# Substitutions in a minibinder against an integrase catalytic domain-containing protein

We start with a 74-residue minibinder that rests its strands and a helix against a largely helical patch of its target, an integrase catalytic domain-containing protein from Actinomycetes. None of these binders has been made or tested; every structure and binding effect is a prediction.

Target: MADAPNVVWAIDFQFDSTIDGKAIKIASMIDEHTRVSLLNIVERSITAERLVDELKKVFAAAGGPPKVLRMDNGPEFISQALQQFCDGRFGMSYIPPGTPWNNGHIESFNNRLRKECLNRNHWNTLLEARVVIGDFKAEWRVPVSESTRF

Starting design: MSKKLKMKVTNAEAYTDEKGNLVIYIEYDFNGRRRILEDVFGDASEEEARKEFEDSKKFLKKYMPDNVKIKFVN

This is the structural model for those sequences.
């Protein structure tokens, strides 16, 4: 499957809210081999344009795109935008939602984010959520080492 | 009650980008680690963006030492 870094990157979406009941949308992406967190979007809404702009930043920081970009779940208009983005650029393939391979590490990541971060917090503001979720994702990338004692 | 984050804002800047979006840029220490975050308020109505911007400033002030202020660039 993903036997090397930068072969498969998986995107998925989650929802939360601030204490006033307004929505928070969270987009996450991991490398399916290293399990490194590559993307953090925390917004009231996520447009296709915003997601593409953030992907371009990740590609630049990583030195290029993956071979395969996969979205496990998400709106059709975002999936269509990712297809168009991948078709014209970078020589990468896009796998849209609708292939229920229930073994991706992104699902495990999302469950951990929910249990250890989202469920333990009550967000007063969007910025608070961005800071705390961002820190959680940053720590996620570090812990491949079993003894990450500073 | 101890909901206060172990966070210290060391620099904060607010500005308008070339598309006219409100932006907050912060440098902060969180749990002993240095972080940078740039928050762009461009995907909402002007009224919603202003509210999020004002709420963000209120949040930041909780973690800013007295000698640190939000700098308005431009």
């Amino acid at each position: 499957m993903a036997d090397a870094p930068n072969v498969v990157w998986a995107i998925d979406f989650q929802f939360d809210s601030t204490i006033d009941g307004k929505a928070i949308k969270i987009a996450s992406m991991i490398d399916e081999h290293t399990r490194v967190s590559l993307l953090n979007i925390v917004e009231r809404s996520i447009t296709a344009e915003r997601l593409v702009d953030e992907l371009k930043k990740v590609f630049a920081a990583a030195g290029g795109p993956p071979k395969v970009l996969r979205m496990d779940n998400g709106p059709e208009f975002i999936s269509q935008a990712l297809q168009q983005f991948c078709d014209g650029r970078f020589g990468m393939s896009y796998i849209p939602p609708g292939t229920p391979w229930n073994n991706g590490h992104i699902e495990s990541f999302n469950n951990r984010l929910r249990k250890e971060c989202l469920n333990r917090n009550h967000w007063n503001t969007l910025l608070e959520a961005r800071v705390v979720i961002g820190d959680f994702k940053a720590e996620w990338r570090v812990p491949v080492s079993e003894s990450t004692r500073f | 009650m101890s909901k206060k984050l172990k966070m210290k804002v060391t620099n904060a800047e607010a500005y308008t980008d070339e598309k006219g979006n409100l932006v907050i840029y912060i440098e902060y220490d969180f749990n002993g680690r240095r972080r940078i975050l740039e928050d762009v308020f461009g995907d909402a109505s002007e009224e919603e963006a202003r509210k999020e911007f004002e709420d963000s400033k209120k949040f930041l002030k909780k973690y800013m030492p007295d000698n640190v202020k939000i700098k308005f660039v431009n």

The binder's Leu5, Met7, Tyr28 and Phe30 cover target Val131 and Val132, while its helix lies over target Leu126, Leu127 and Glu128. Salt bridges flank this patch. Each design modifies the best binder so far, which we'll call the parent.

## Tyr28→Glu

Binder Tyr28, on the second strand, rests against target Val131. With glutamate here, predicted binding comes out far weaker than the parent's. No reliable pose emerges, plausibly because burying a charge against valine is costly.

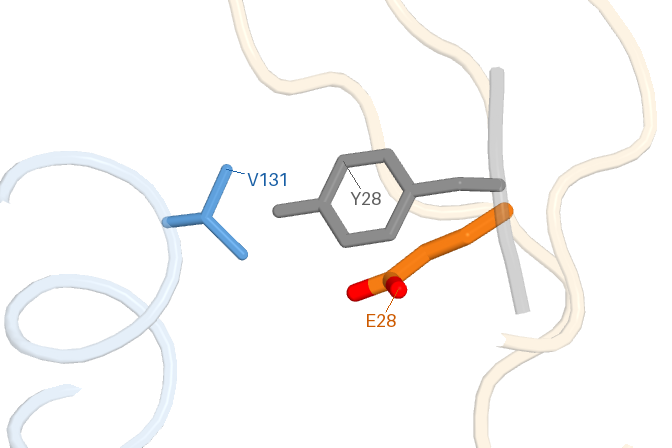
Tyr28→Glu near target Val131, overlaid on the parent's pose, with the old side chain gray, the new orange and target residues blue. In every panel, a dashed line is a polar contact in that particular model; only those that persist from model to model count as bonds in the text.

## Tyr28→Met + Asp39→Lys

Now we change both Tyr28 and third-strand Asp39, which pairs with target Arg130 near target Glu43. If both substitutions go in, the target is expected to find this a much looser partner. The binder's placement becomes uncertain. Lysine may repel Arg130, or methionine may cover Val131 poorly; we can't separate them.

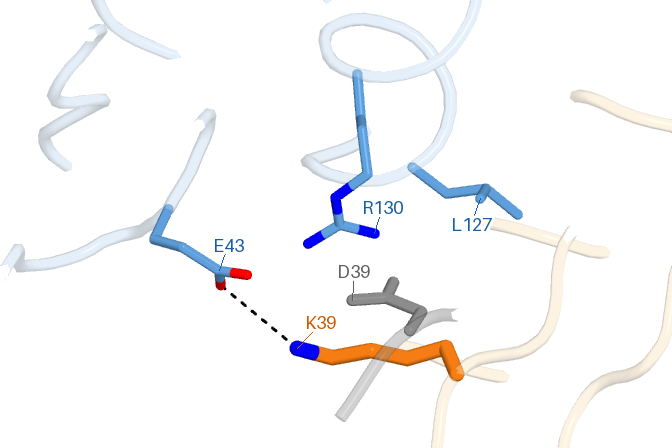
Asp39→Lys beside target Glu43, Leu127 and Arg130.

## Asp43→Leu

The binder's loop residue Asp43 forms a salt bridge with target Arg50 but sits near the like-charged target Glu43. Following the change to leucine, the modelled binder holds more strongly, and it becomes our parent. Leucine leans on target Arg44, and binder Lys19 gains a salt bridge to target Glu49. Less repulsion and new contacts probably outweigh the lost pairing.

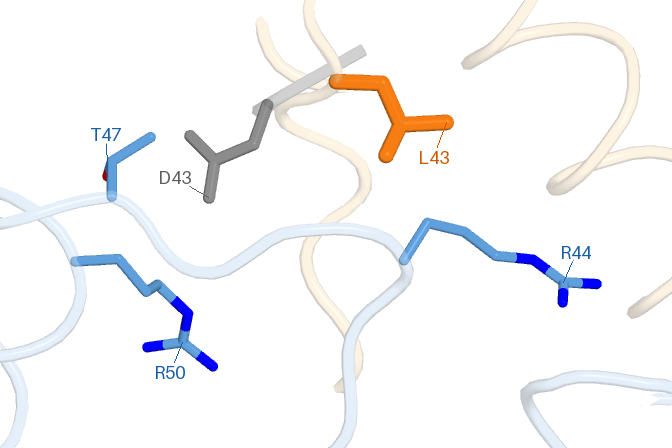
Asp43→Leu with target Arg44, Thr47 and Arg50.

## Ser2→Asp + Leu60→Ala

Binder Ser2, in a loop, has no steady partner, while helical Leu60 touches target Leu127. The predicted outlook for this pair is strongly negative. No dependable pose is found. Shrinking the leucine may uncover Leu127, though the added charge could contribute.

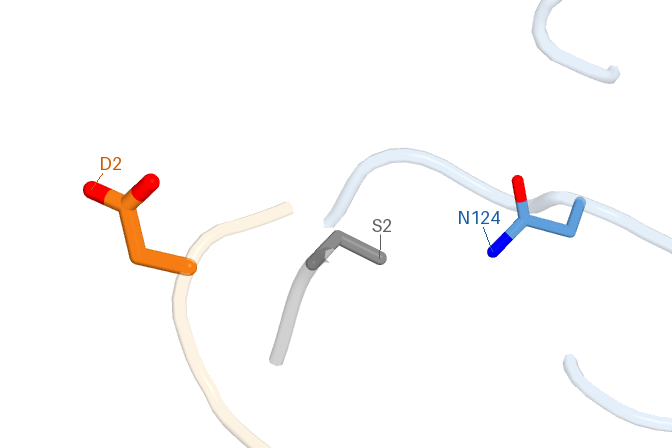
Ser2→Asp near target Asn124, overlaid on the parent's pose.

## Arg35→Glu

On the binder's third strand, Arg35 forms salt bridges with target Asp135 and Glu139. With glutamate instead, computed binding is far weaker. The binder sits differently, and Glu35 makes no lasting contact, presumably repelled by those acids.

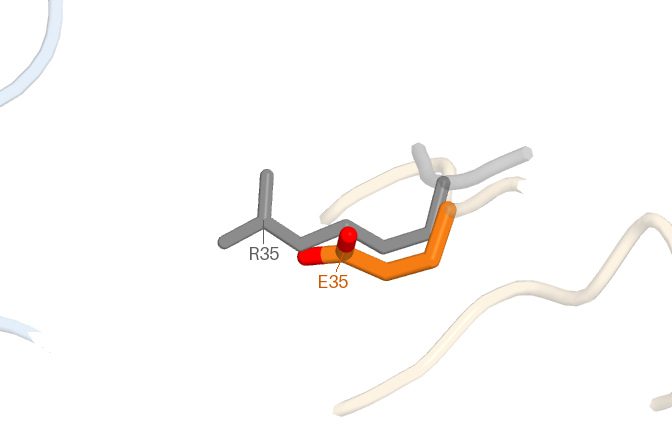
Arg35→Glu, with the parent overlaid on the new pose and no target residue close enough to draw.

## Arg33→Tyr

Nearby binder Arg33 pairs with the same acids. Put tyrosine there, and the target is predicted to find a much looser partner. The binder has no settled placement, suggesting that a neutral ring can't replace the positive charge.

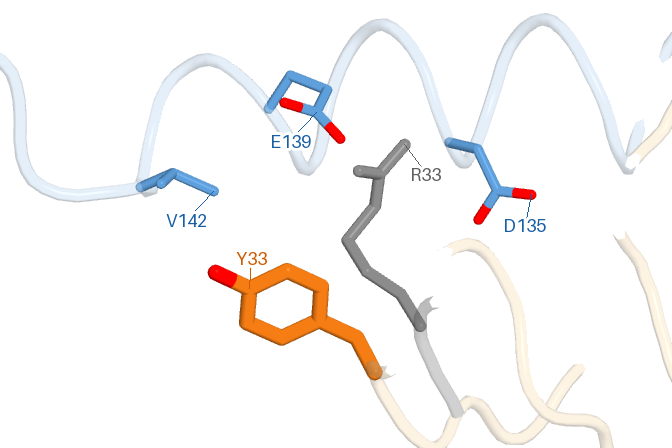
Arg33→Tyr with target Asp135, Glu139 and Val142.

## Arg35→His

Back to Arg35 and its bridges to target Asp135 and Glu139. Following substitution with histidine, predicted binding is much weaker. There is no trustworthy pose. Histidine is shorter and mostly neutral, so this position, which also rejects glutamate, appears to need a long, positive side chain.

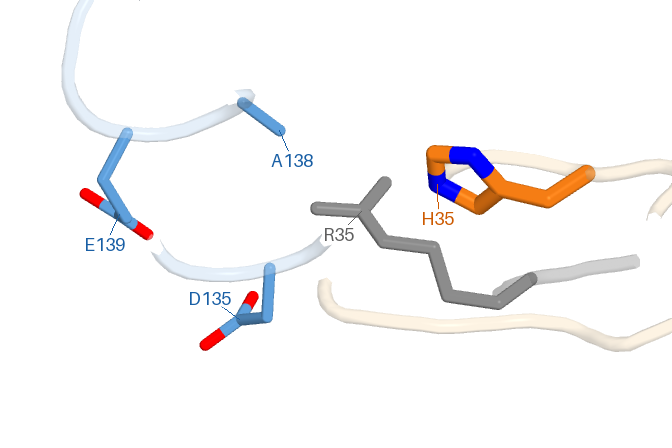
Arg35→His with target Asp135, Ala138 and Glu139.

## Leu37→Pro

Binder Leu37 only grazes target Leu127, Arg130 and Val131. For proline, the computed outlook is strongly negative. Pro37 holds no contact and the pose shifts, separating binder Phe30 from target Val131, binder Arg33 from target Asp135, and binder Leu43 from target Arg44. Proline lacks a backbone hydrogen-bond donor and probably distorts the third strand, where it sits.

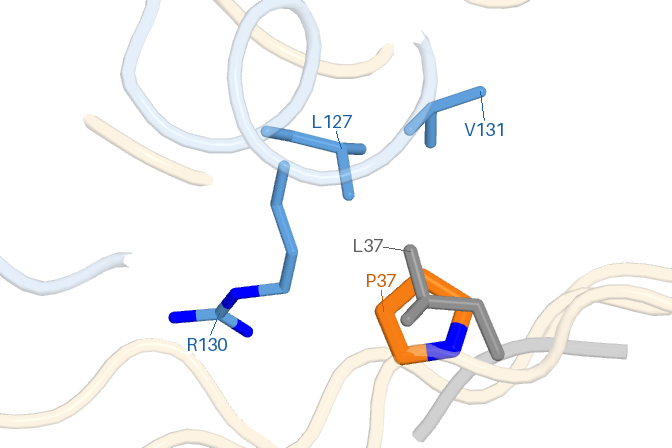
Leu37→Pro with target Leu127, Arg130 and Val131.

## Leu43→Phe + Ala44→Met

In the binder's loop, Leu43 touches target Arg44, while Ala44 has no regular contact. With both substitutions, predicted binding comes out stronger, and we carry them forward. Phe43 lies against target Glu49 and Arg50, and Met44 brushes target Glu43. Binder Lys19 loses its bridge, and binder Lys51 nears the like-charged target Lys22. Broader packing may outweigh those costs, but we can't credit either substitution alone.

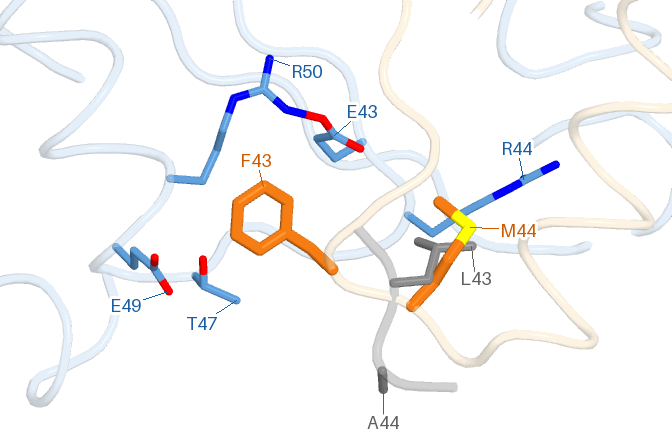
Leu43→Phe + Ala44→Met with target Glu43, Arg44, Glu49 and Arg50.

## Asp39→Tyr

In this parent, Asp39 touches target Leu127 and pairs with target Arg130. If tyrosine goes in, the target is expected to find a tighter partner, so this is our new parent. Tyr39 hydrogen-bonds to the backbone of target Val42 and nestles against Leu126, Leu127 and Arg130; binder Leu37 now engages Arg130 too. A ring with a polar tip seems to suit this partly nonpolar site better than a charge.

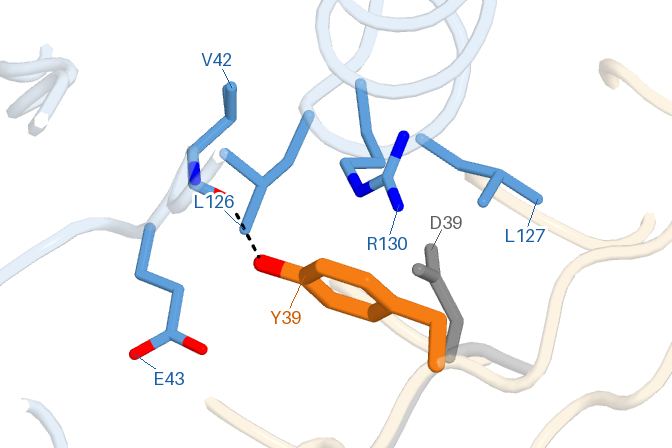
Asp39→Tyr with target Val42, Leu126, Leu127 and Arg130.

## Ser2→His

Binder Ser2 still has no steady contact. Following the change to histidine, modelled binding is about as strong as before, and we keep the parent. Histidine finds no partner either, which likely explains it.

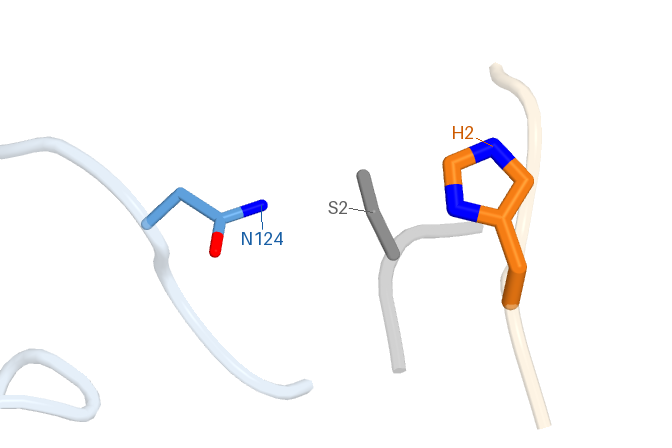
Ser2→His near target Asn124.

## Asn31→Lys + Tyr39→Asp

Binder Asn31 skims target Asp135 from a loop, and Tyr39 holds the contacts we just saw. The predicted outlook here is negative. Lys31 remains marginal. Asp39 regains its salt bridge but loses target Val42 and Leu126, and binder Leu37 loosens from Arg130. The reversal is the likelier cause, since we have seen position 39 changed alone.

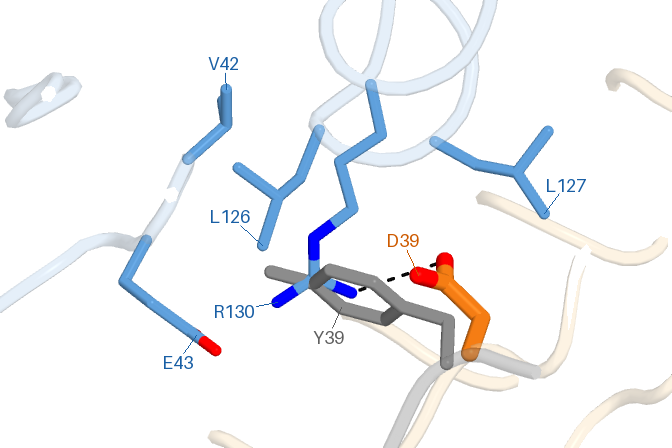
Tyr39→Asp with target Val42, Leu126, Leu127 and Arg130.

## Lys3→His + Phe59→Asn

Binder Lys3, in a loop, has no stable contact; helical Phe59 covers target Leu127 and Glu128. With both replaced, computed binding is far weaker. His3 stays unengaged, while Asn59 touches target Thr125 and hydrogen-bonds to Glu128. Other hydrogen bonds appear, but binder Arg33 loses target Asp135. Losing the ring over Leu127 is a plausible cause, though this pair doesn't isolate it.

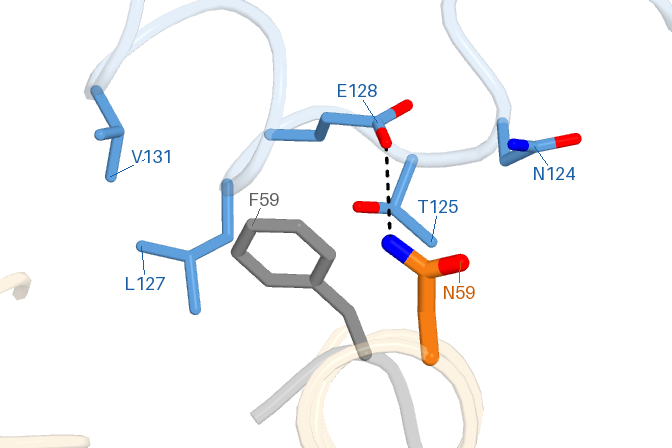
Phe59→Asn with target Thr125, Leu127 and Glu128.

## Arg33→Lys

Binder Arg33 bridges target Asp135 and Glu139. If we use lysine, the target is predicted to find an essentially unchanged partner, and the parent stays. Lys33 pairs only with Glu139, so keeping the positive charge apparently suffices.

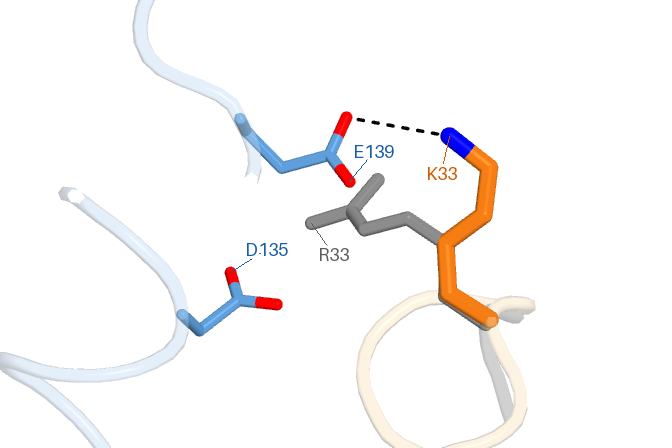
Arg33→Lys with target Asp135 and Glu139.

## Phe59→His

Now binder Phe59, over target Leu127 and Glu128, changes alone. Following this substitution, the modelled binder holds far more weakly. His59 moves to target Asn124 and Thr125, while binder Phe30 and Glu52 lose their packing against target Val131 and Leu126, respectively. As with asparagine, new hydrogen bonds from binder Tyr39 and Tyr63 don't compensate. This position seems to need a hydrophobic ring.

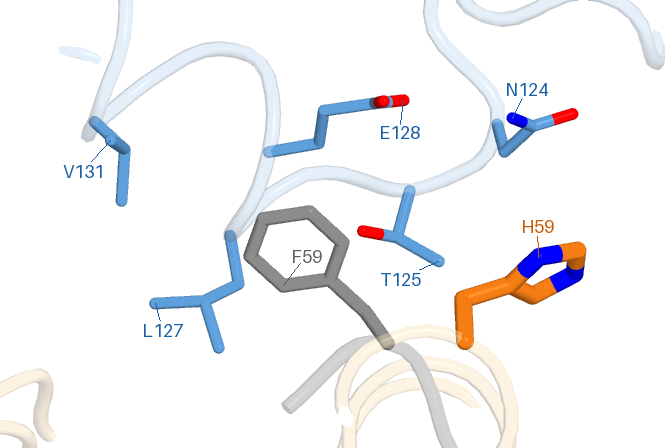
Phe59→His with target Asn124, Thr125, Leu127 and Glu128.

## Leu5→Phe

The binder's loop residue Leu5 meets target Val132. For phenylalanine, the computed outlook is roughly neutral, leaving the parent in place. Phe5 keeps that contact, and binder Phe43 picks up target Thr47. Either hydrophobic side chain appears adequate.

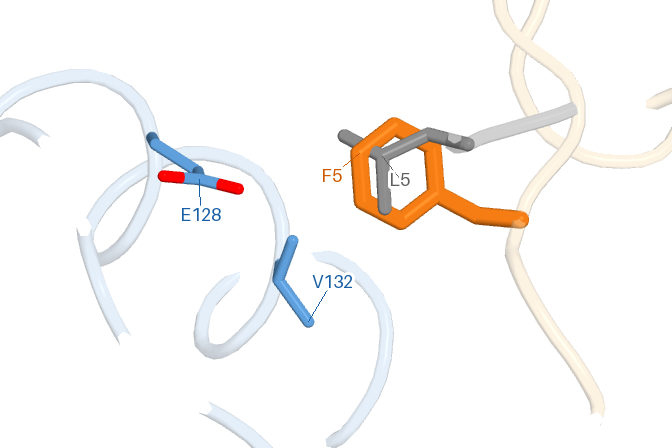
Leu5→Phe with target Glu128 and Val132.

## Arg33→Asn + Ser56→Tyr

Binder Arg33 pairs with target Asp135 and Glu139, and helical Ser56 sits against target Leu127. With both changed, predicted binding comes out far weaker. No convincing pose remains. Lost charge, crowding by tyrosine, or both could be responsible.

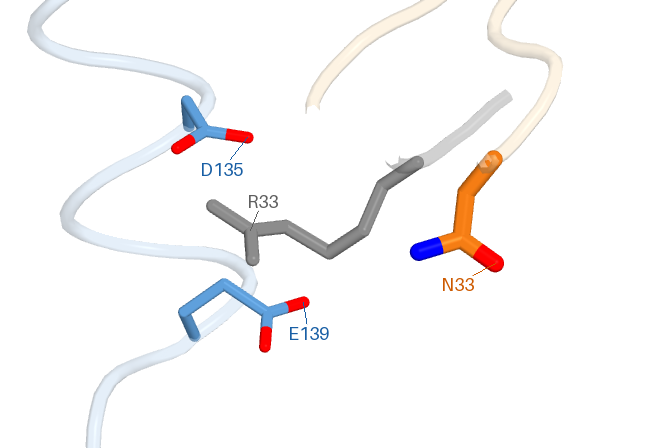
Arg33→Asn near target Asp135 and Glu139, overlaid on the parent's pose.

## Glu52→Gln

On the binder's helix, Glu52 pairs with target Arg44 and touches target Leu126. If glutamine replaces it, the target is expected to find a much looser partner. The pose is unresolved. Since glutamine is similar in size, the missing charge is the likely reason.

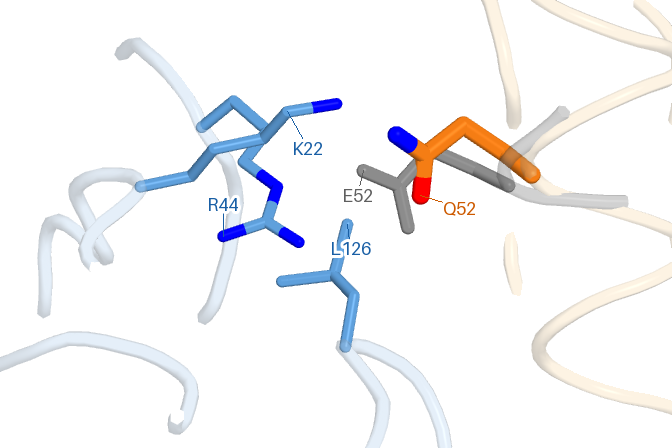
Glu52→Gln near target Lys22, Arg44 and Leu126, overlaid on the parent's pose.

## Asp39→Tyr + Asp43→Phe + Ala44→Met

Our best design carries these three substitutions. It has a confidently modelled interface and is predicted to bind far better than the start.

Final design: MSKKLKMKVTNAEAYTDEKGNLVIYIEYDFNGRRRILEYVFGFMSEEEARKEFEDSKKFLKKYMPDNVKIKFVN

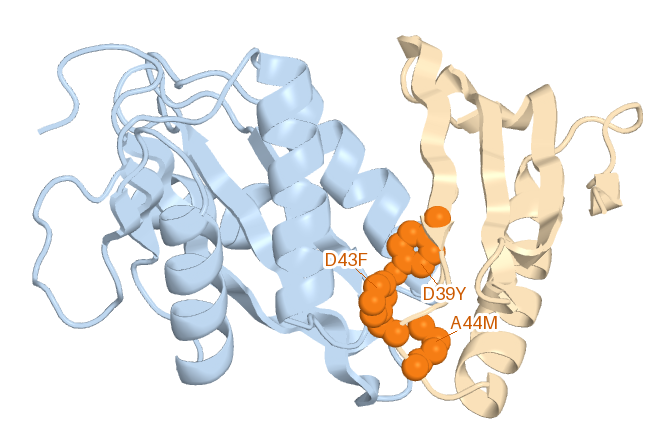
The final complex, with the target pale blue, the binder pale orange and the changed side chains as orange spheres.

So what does this target want? The predictions favor nonpolar cover for its Leu127, Val131 and Val132, especially from binder Tyr28 and Phe59, alongside Leu5, Met7, Phe30 and Leu60. They favor tyrosine at binder position 39, combining packing with a backbone hydrogen bond, and a sizeable hydrophobic residue at 43.

Around that core, they favor complementary charges on the binder: arginine at 35 and arginine or lysine at 33, facing target Asp135 and Glu139, and glutamate at 52, facing target Arg44. They argue against removing or reversing those charges, putting an acid at 28, trading Phe59 for a smaller polar residue, or placing proline in the third strand at 37.